The target is the Knr4/Smi1-like domain-containing protein from Deinococcus.

Target sequence: MLEDLNPPLTDQENEFLLAEGIILSDELLQLYRLHNGQAGDACGIFCGYEFIDYWGIFSQRMLAVELSADLTVEELYVQSFEEDKIAEVFLHPGRIAFGGPGGNYLAVDFVPASKGIFGQVINCGRDDQVMYVLADSLGEFLNMYADMLESGAIEVVNDPDLGNRLDSPHHGNLISLFVAWKSKGSAAS

Starting minibinder: LSSSRSSRDRTPEELRDDLVEFFREAYELNAAAANGLSPNDRRVLEYNREYVTEIYGPEYLYR

Backbone model:
């Protein structure tokens, strides 16, 4: 079931994040000033990824800090599909997750590897075998996803027991769809 | 802006259109990026590079 979006991020909520050392970029602020995530008990608006609220952002950052302190680089390792674009760890404190929870995230990456872009959007998490750059910015990610919704590449499907949910009928998941979408654009150039 | 109606009351088409409107609005607010990083985004860049590199070392960053 698709949940209603929360009210805008308040100044007090952003002050909490700032006090914890979490500085939202302009793109993240503009997104969160429209809605502070969604309620956390149903299908997420990013094709199953929940649009997480400010507390989810904080909680994911704290998990990333904790695991980075407790695990070796080898234990953290996950491949960046595009060479040198993403630091090859499944969680990194320099990323801000906006999609989650549950160990698989969509994040804005403020600590890209040498060939990556500041503010690139990636998938990451312990259960991902490979990380991809899904878009070069949060704005581009949102616009591409809106194109996918308009085109029917992502569908709103009604389930009689669970209500409305988002589905990728021709690709196994959101990540596969973004990879295919980018490849189609790249092939055309 | 998003409708105040609950998601249970909306058709799939209405929900798709509401989501598209939301994501387009967020995109348009961000599309006015000027020359280089804004002061806030420069602060984000500097903070994360300094903080994470100092605490976790370069093997976690910029490989």
């Amino acid at each position: 079931m698709l949940e209603d979006l929360n009210p805008p991020l308040t100044d007090q909520e952003n002050e909490f994040l700032l006090a914890e050392g979490i500085i939202l970029s302009d793109e993240l602020l503009q997104l969160y000033r429209l809605h502070n995530g969604q309620a956390g008990d149903a299908c997420g608006i990013f094709c199953g990824y929940e649009f997480i609220d400010y507390w989810g952002i904080f909680s994911q950052r704290m998990l990333a800090v904790e695991l980075s302190a407790d695990l070796t680089v080898e234990e953290l390792y996950v491949q960046s599909f595009e060479e040198d674009k993403i630091a090859e760890v499944f969680l990194h404190p320099g990323r801000i997750a906006f999609g989650g929870p549950g160990g698989n995230y969509l994040a804005v990456d403020f600590v890209p590897a040498s060939k990556g872009i500041f503010g690139q959007v990636i998938n990451c998490g312990r259960d991902d075998q490979v990380m991809y750059v899904l878009a070069d910015s949060l704005g581009e990610f949102l616009n591409m996803y809106a194109d996918m919704l308009e085109s029917g590449a992502i569908e709103v499907v009604n389930d009689p027991d669970l209500g409305n949910r988002l589905d990728s009928p021709h690709h196994g998941n959101l990540i596969s769809l973004f990879v295919a979408w980018k490849s189609k654009g790249s092939a055309a150039s | 802006l998003s409708s105040s109606r609950s998601s249970r009351d909306r058709t799939p088409e209405e929900l798709r259109d509401d989501l598209v409107e939301f994501f387009r609005e967020a995109y348009e607010l961000n599309a006015a990026a000027a020359n280089g990083l804004s002061p806030n985004d420069r602060r984000v860049l500097e903070y994360n590079r300094e903080y994470v590199t100092e605490i976790y070392g370069p093997e976690y960053l910029y490989r």

Every structure and outcome here is computed, and none has been measured in an experiment.

Problem: Would you expect the binder mutation Y56F to push affinity up or down?

Solution: Neither, the prediction suggests. Tyr56, in the binder's second helix, rests against target Val65, Ser68 and Pro93. Phenylalanine lacks the hydroxyl and keeps only Pro93, so the other contacts appear dispensable. The starting design remains the template, the best design so far, on which the next step builds.

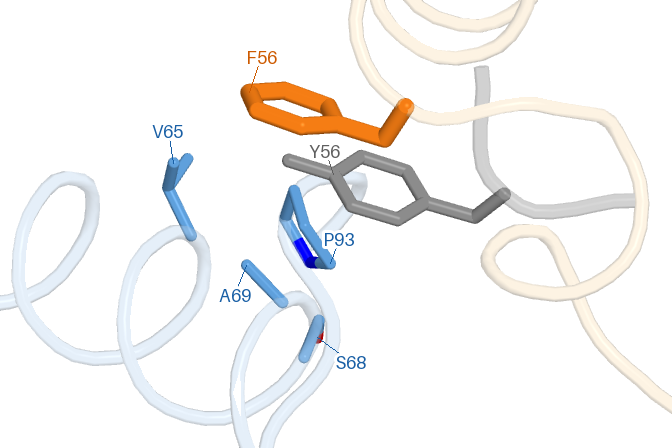
Y56F near target Val65, Ser68, Ala69 and Pro93, with the old side chain gray, the new one orange and target residues blue. These views use one predicted model apiece and draw its polar contacts as dashes; a bond that most other predictions lack is treated as absent in the text.

Problem: Is S6N+F23I something I'd regret ordering?

Solution: Probably; predicted binding gets worse. Binder loop residue 6 has little contact either way. In the first helix, Phe23 lies against hydrophobic target residues Ile45, Phe46, Leu142, Tyr145 and Leu149, whereas isoleucine reaches Leu142, Tyr145 and Ala146. Its branching near the backbone may fit this helix poorly, though neither mutation is tested alone.

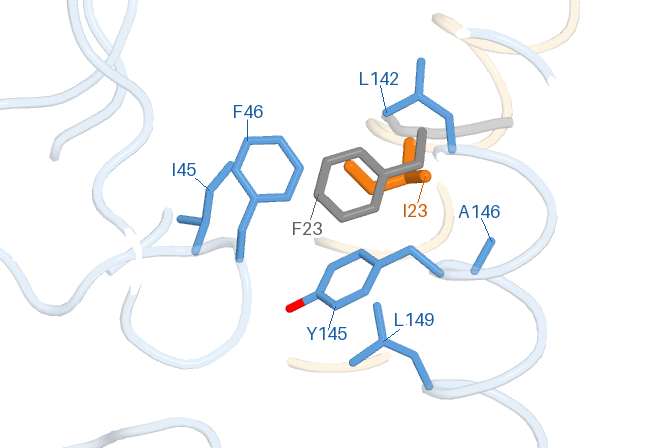
F23I among target Ile45, Phe46, Leu142, Tyr145 and Leu149.

Problem: Does binding rise after F23L+Y47F+Y62D?

Solution: No, it is predicted to stay flat. Leucine meets the same target residues as isoleucine did, so those contacts alone cannot explain the previous drop. In the binder's second helix, Phe47 still touches target Gly21 and Ile23 but loses tyrosine's hydrogen bond to the Gly21 backbone. Tyr62, in the binder's tail, has only glancing contacts to give up.

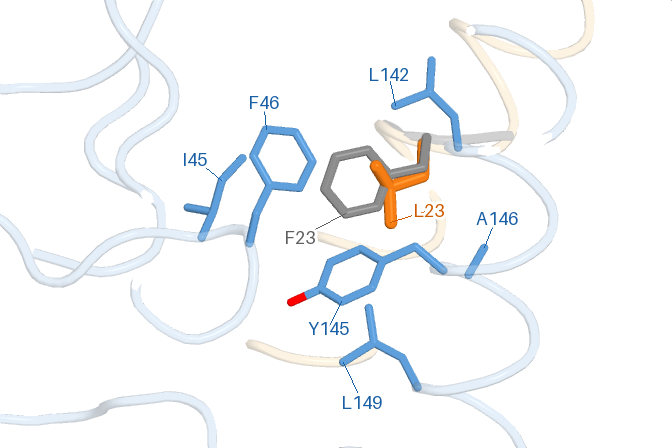
F23L among target Ile45, Phe46, Leu142, Tyr145 and Ala146.

Problem: Does the V20A variant bind less well than the template?

Solution: Yes, it is predicted to bind less well. Val20, in the binder's first helix, nestles against target Ala146, Leu149 and Glu150. Alanine may be too small to fill that space, but the variant cannot be placed reliably on the target, so this is a guess.

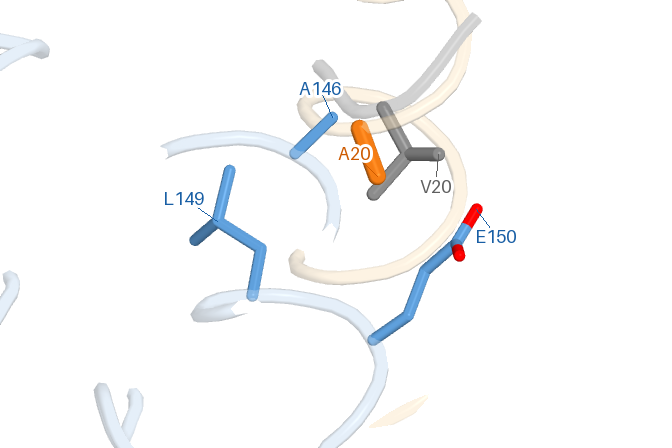
V20A beside target Ala146, Leu149 and Glu150.

Problem: Which way do you think N48Y moves affinity?

Solution: Up, by prediction. Asn48, in the binder's second helix, touches only target Phe110. Tyrosine keeps that contact, adds target Gly94 and hydrogen-bonds to the backbone of target Ile23. A ring tipped with a hydroxyl plausibly suits a site offering both nonpolar surface and an available backbone group. N48Y enters the template.

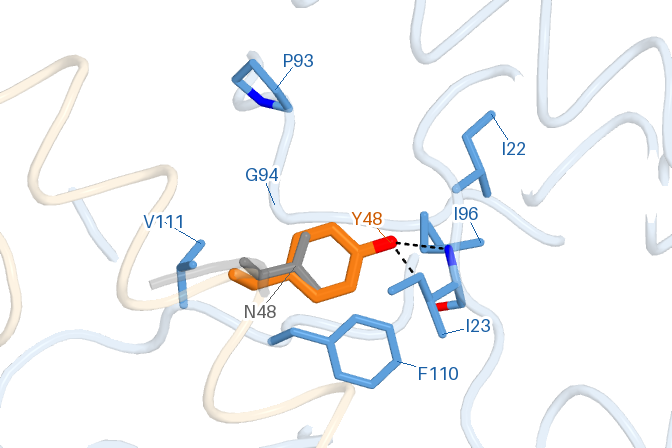
N48Y with target Ile23, Gly94, Ile96 and Phe110.

Problem: Would I regret ordering R5S+V20I?

Solution: Not really; computed binding is unchanged. Binder loop residue Arg5 only grazes target Glu3, and serine has no lasting partner. Binder Ile20 holds on to target Leu149 and Glu150, consistent with this position needing more bulk than alanine offers. Neither mutation is kept.

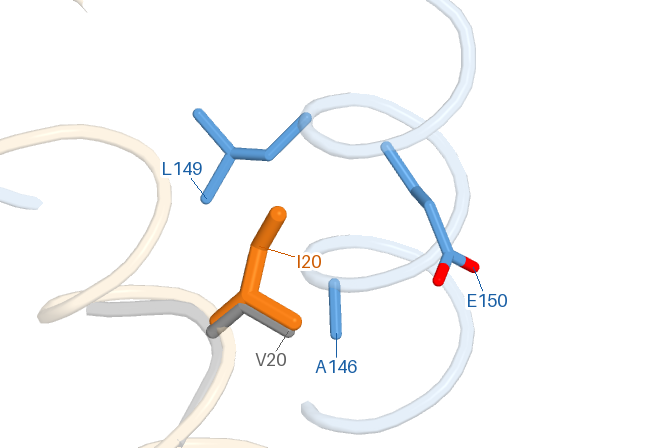
V20I beside target Ala146, Leu149 and Glu150.

Problem: Can you tell whether binding rises after R8A?

Solution: It stays flat in the prediction. Neither arginine nor alanine at this binder loop position settles against the target, so there seems little to gain or lose.

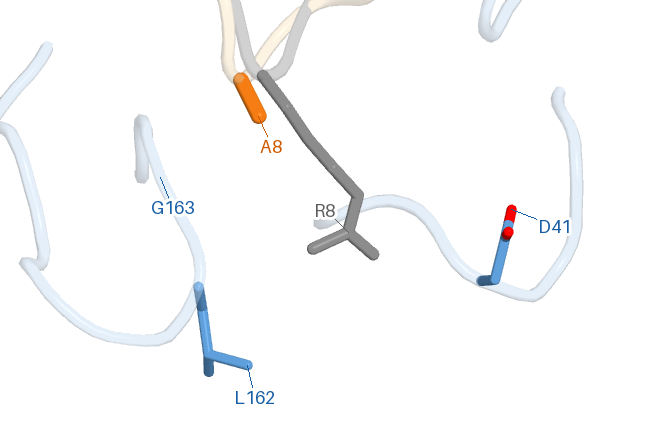
R8A with the target's Asp41, Leu162 and Gly163.

Problem: Does N30A+Y51E bind less well than the template?

Solution: No, it is predicted to bind better. In the binder's first helix, Ala30 stays against target Glu27, while a backbone hydrogen bond to target Gln30 disappears. In the second, position 51 trades contact with target Pro93 for a salt bridge to target Arg61. Binder Tyr48 also gains packing against target Ile23 and Ile96. The charge pair is an appealing explanation, but the mutations are not separated. Both join the template.

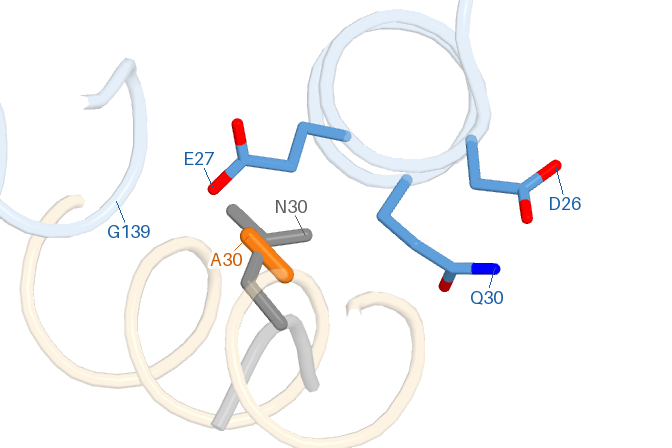
N30A near target Asp26, Glu27, Gln30 and Gly139.

Problem: In your opinion, does I55R push affinity up or down?

Solution: Neither direction, as modelled. Position 55 lies in the binder's second helix but makes no consistent target contact with either side chain, which probably explains why a new charge passes unnoticed.

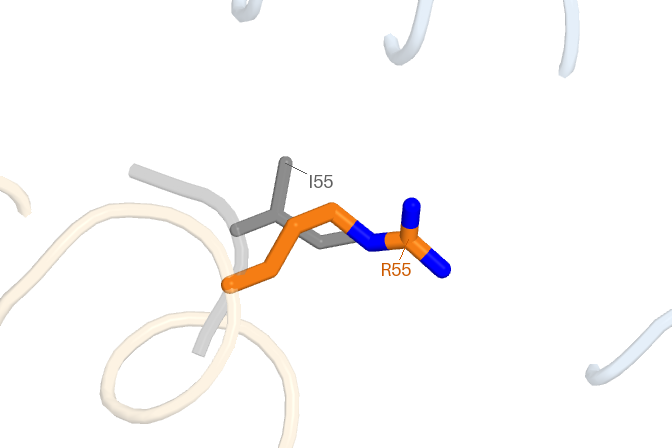
I55R, with no target residue close enough to draw.

Problem: Binding-wise, is Y47W+Y56L an order I'd regret?

Solution: Not really; expected binding is about the same. Binder Trp47, whose ring can also donate a hydrogen bond, preserves the link to the target's Gly21 backbone. Binder Leu56 loses a hydrogen bond to the backbone of target Val65 but still covers Ser68 and Pro93. Both sites seem accommodating, and the template stands.

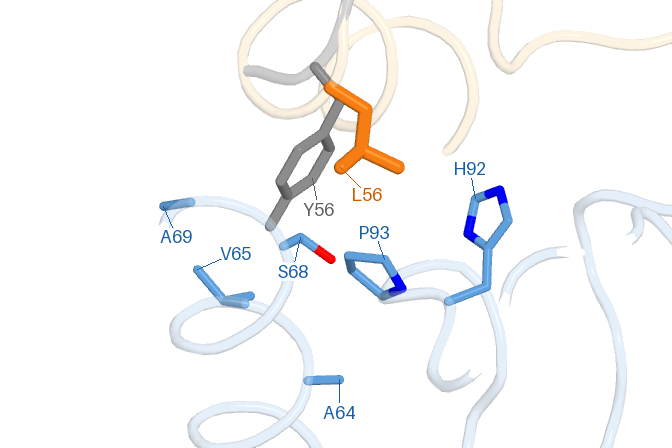
Y56L near target Val65, Ser68, His92 and Pro93.

Problem: Does A34S make binding rise?

Solution: No, modelled binding stays level. Ala34, late in the binder's first helix, leans on target Glu27, which serine merely brushes. Loosening this small contact apparently costs little.

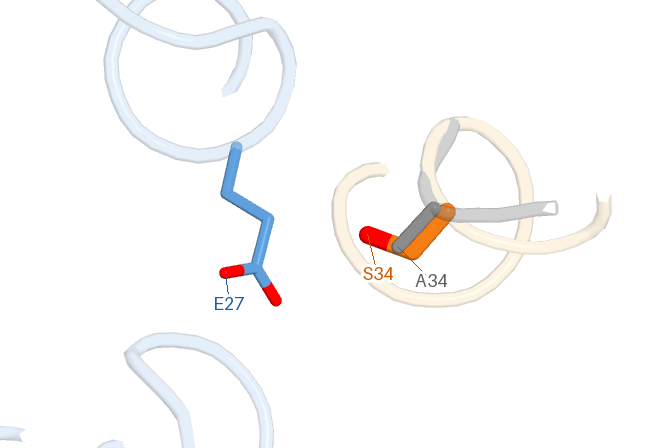
A34S beside target Glu27.

Problem: Does F23L alone bind less well than the template?

Solution: No, just as well in the prediction. Leucine gives up target Ile45, Phe46 and Leu149, retains Leu142 and Tyr145, and adds Ala146. Its binder neighbours may compensate, since Leu19 now reaches target Leu149 and Phe22 reaches target Ile45. The template is unchanged.

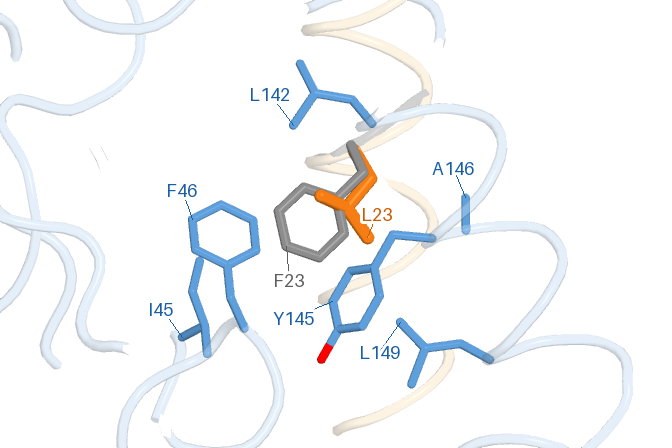
F23L with target Ile45, Leu142, Tyr145, Ala146 and Leu149.

Problem: Would you guess that R24E sends affinity up or down?

Solution: Neither, the calculation says. Arg24, in the binder's first helix, hydrogen-bonds to target Asn143 and forms salt bridges with Asp147 and Glu150. Glutamate loses these and puts a negative charge near Glu150. Despite some gains elsewhere, the contacts do not explain this tolerance. Arg24 stays.

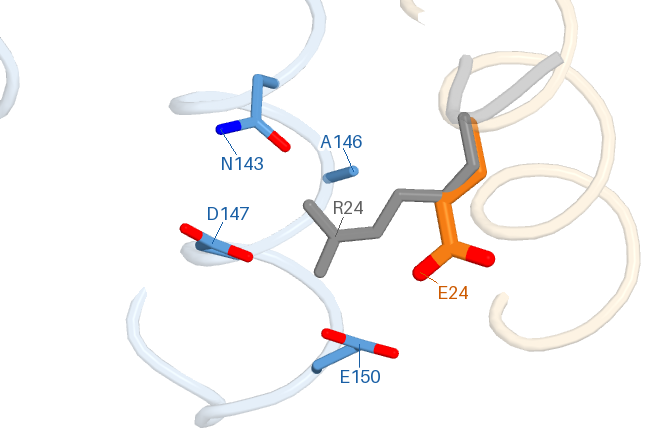
R24E facing target Asn143, Ala146, Asp147 and Glu150.

Problem: Would I be sorry to have ordered R24E+A26Q+D41E?

Solution: Probably; predicted binding gets far worse, and no trustworthy arrangement of the complex emerges. In the template, first-helix Ala26 sits at the edge of target Leu31, Leu34 and Leu142, while second-helix Asp41 hydrogen-bonds to the backbone of target Asp26. Longer side chains might crowd either site. Since R24E alone is tolerated, suspicion falls on the other mutations or the combination.

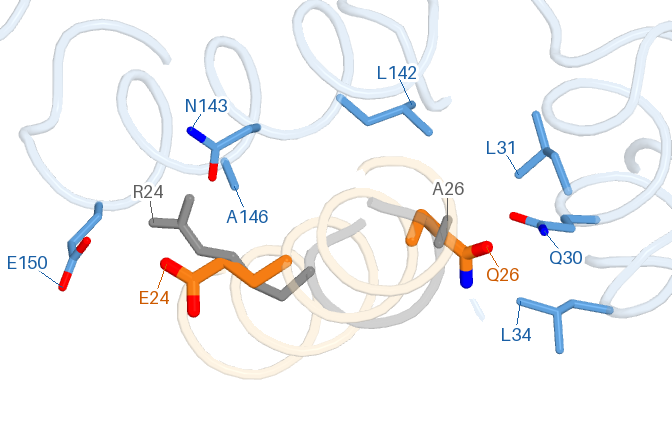
R24E+A26Q near target Leu31, Leu34, Leu142, Asn143 and Glu150.

Problem: Does binding rise with R24M+A30N+S38D?

Solution: No, it is predicted to fall sharply. Binder Met24 keeps only target Ala146, losing arginine's polar contacts. Binder Asn30 undoes an adopted mutation and regains its backbone bond to target Gln30. In the loop between the binder's helices, S38D replaces a hydrogen bond to target Asp26 with a like charge beside it. Repulsion there is plausible, though this step cannot apportion blame.

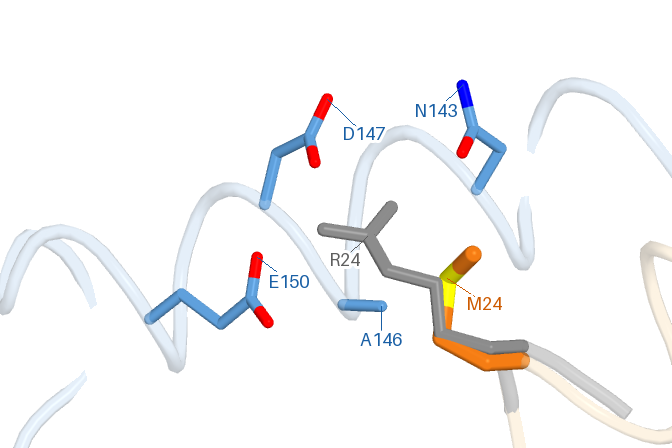
R24M facing target Asn143, Ala146, Asp147 and Glu150.

Problem: Does the F23L+Y47H+Y62D variant bind less well than the template?

Solution: No, its predicted binding is better. Binder Leu23 again sits on target Leu142, Tyr145 and Ala146, with its neighbours picking up Ile45 and Leu149. Binder His47 preserves the hydrogen bond to target Gly21, and Asp62 has no stable partner. The similar set with Phe47 lacks that bond and is neutral, but on a different template. The contacts offer no clear cause for the gain. All three mutations are carried forward.

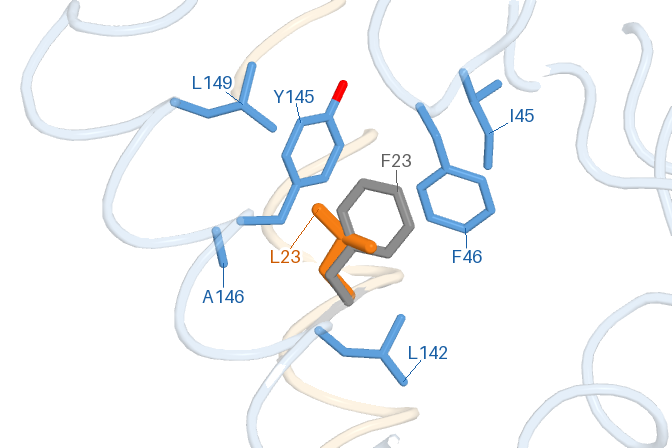
F23L surrounded by target Ile45, Phe46, Leu142, Tyr145 and Ala146.

Problem: What is your call on Y27D, affinity up or down?

Solution: Down, and by a large predicted margin. Tyr27, in the binder's first helix, lies across target Gly139 and Asn143, and aspartate retains only Asn143. The likely cost is replacing a broad ring with a short, charged group on a target helix that already carries acidic residues. The template keeps Tyr27.

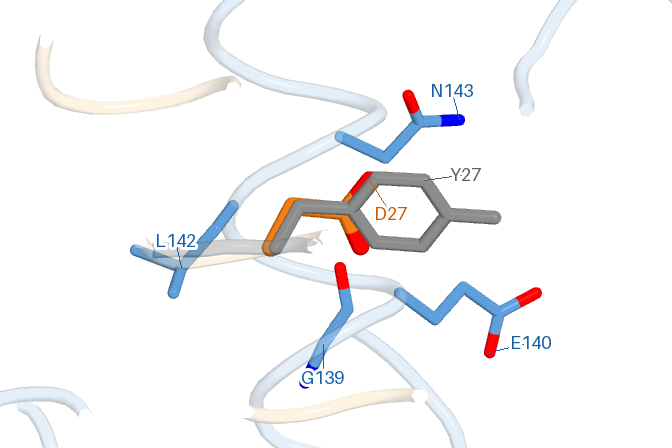
Y27D against target Gly139, Glu140, Leu142 and Asn143.

Problem: Is N40Y+Y48V something I'd regret ordering?

Solution: Probably; computed binding gets much worse. In the binder's second helix, Tyr40 touches more of the target than asparagine does and keeps the hydrogen bond to the target's Leu24 backbone, but loses the one to Asp26. Binder Val48 touches target Gly94, Phe110 and Val111, yet gives up Ile96 and the hydrogen bond to Ile23. Added packing apparently cannot replace what is lost, though either mutation could be responsible.

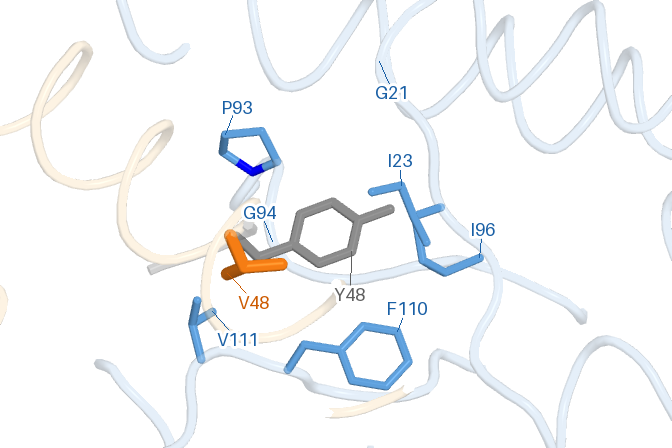
Y48V with target Ile23, Gly94, Ile96, Phe110 and Val111.

The best design carries F23L+N30A+Y47H+N48Y+Y51E+Y62D. It is predicted to bind far better than the start, with a confidently modelled interface.

Final sequence: LSSSRSSRDRTPEELRDDLVEFLREAYELAAAAANGLSPNDRRVLEHYREEVTEIYGPEYLDR

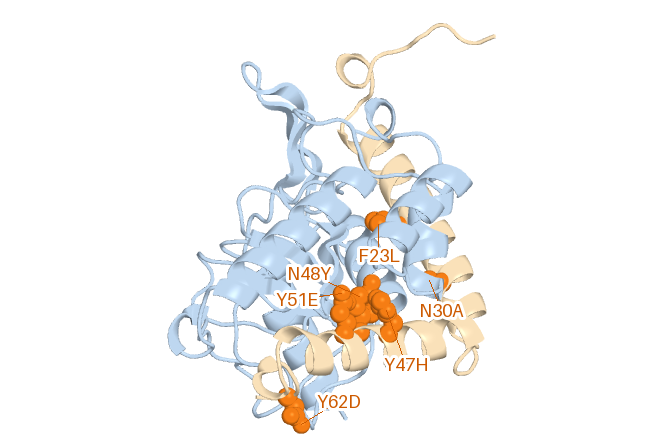
The final complex, with the target pale blue, the binder pale orange and side chains that differ from the start as orange spheres.

The predictions favor a binder whose first helix presents a hydrophobic face, built from Leu19, Val20, Phe22 and Leu23, to target Leu31, Ile45, Leu142, Tyr145 and Leu149. Binder position 20 accepts valine or isoleucine, position 23 accepts phenylalanine or leucine, and position 27 much prefers tyrosine to aspartate.

Along the binder's connecting loop and second helix, they favor well-placed polar groups. Tyr48 has the clearest support, combining ring packing with a hydrogen bond to the target backbone. Binder Ser38, Asn40 and Asp41 gather around target Asp26, and His47 bonds to target Gly21, while Glu51 pairs with target Arg61, although none of these is tested alone. Binder positions 8, 34, 55 and 56 tolerate the replacements tried, and even Arg24 seems to matter less than its salt bridges suggest.

The predictions argue against alanine at binder position 20 and aspartate at 27. Less certainly, because the evidence comes from combinations, they also discourage isoleucine at 23, longer side chains at 26 and 41, an acid at 38, and giving up the hydrogen bonds at 40 and 48.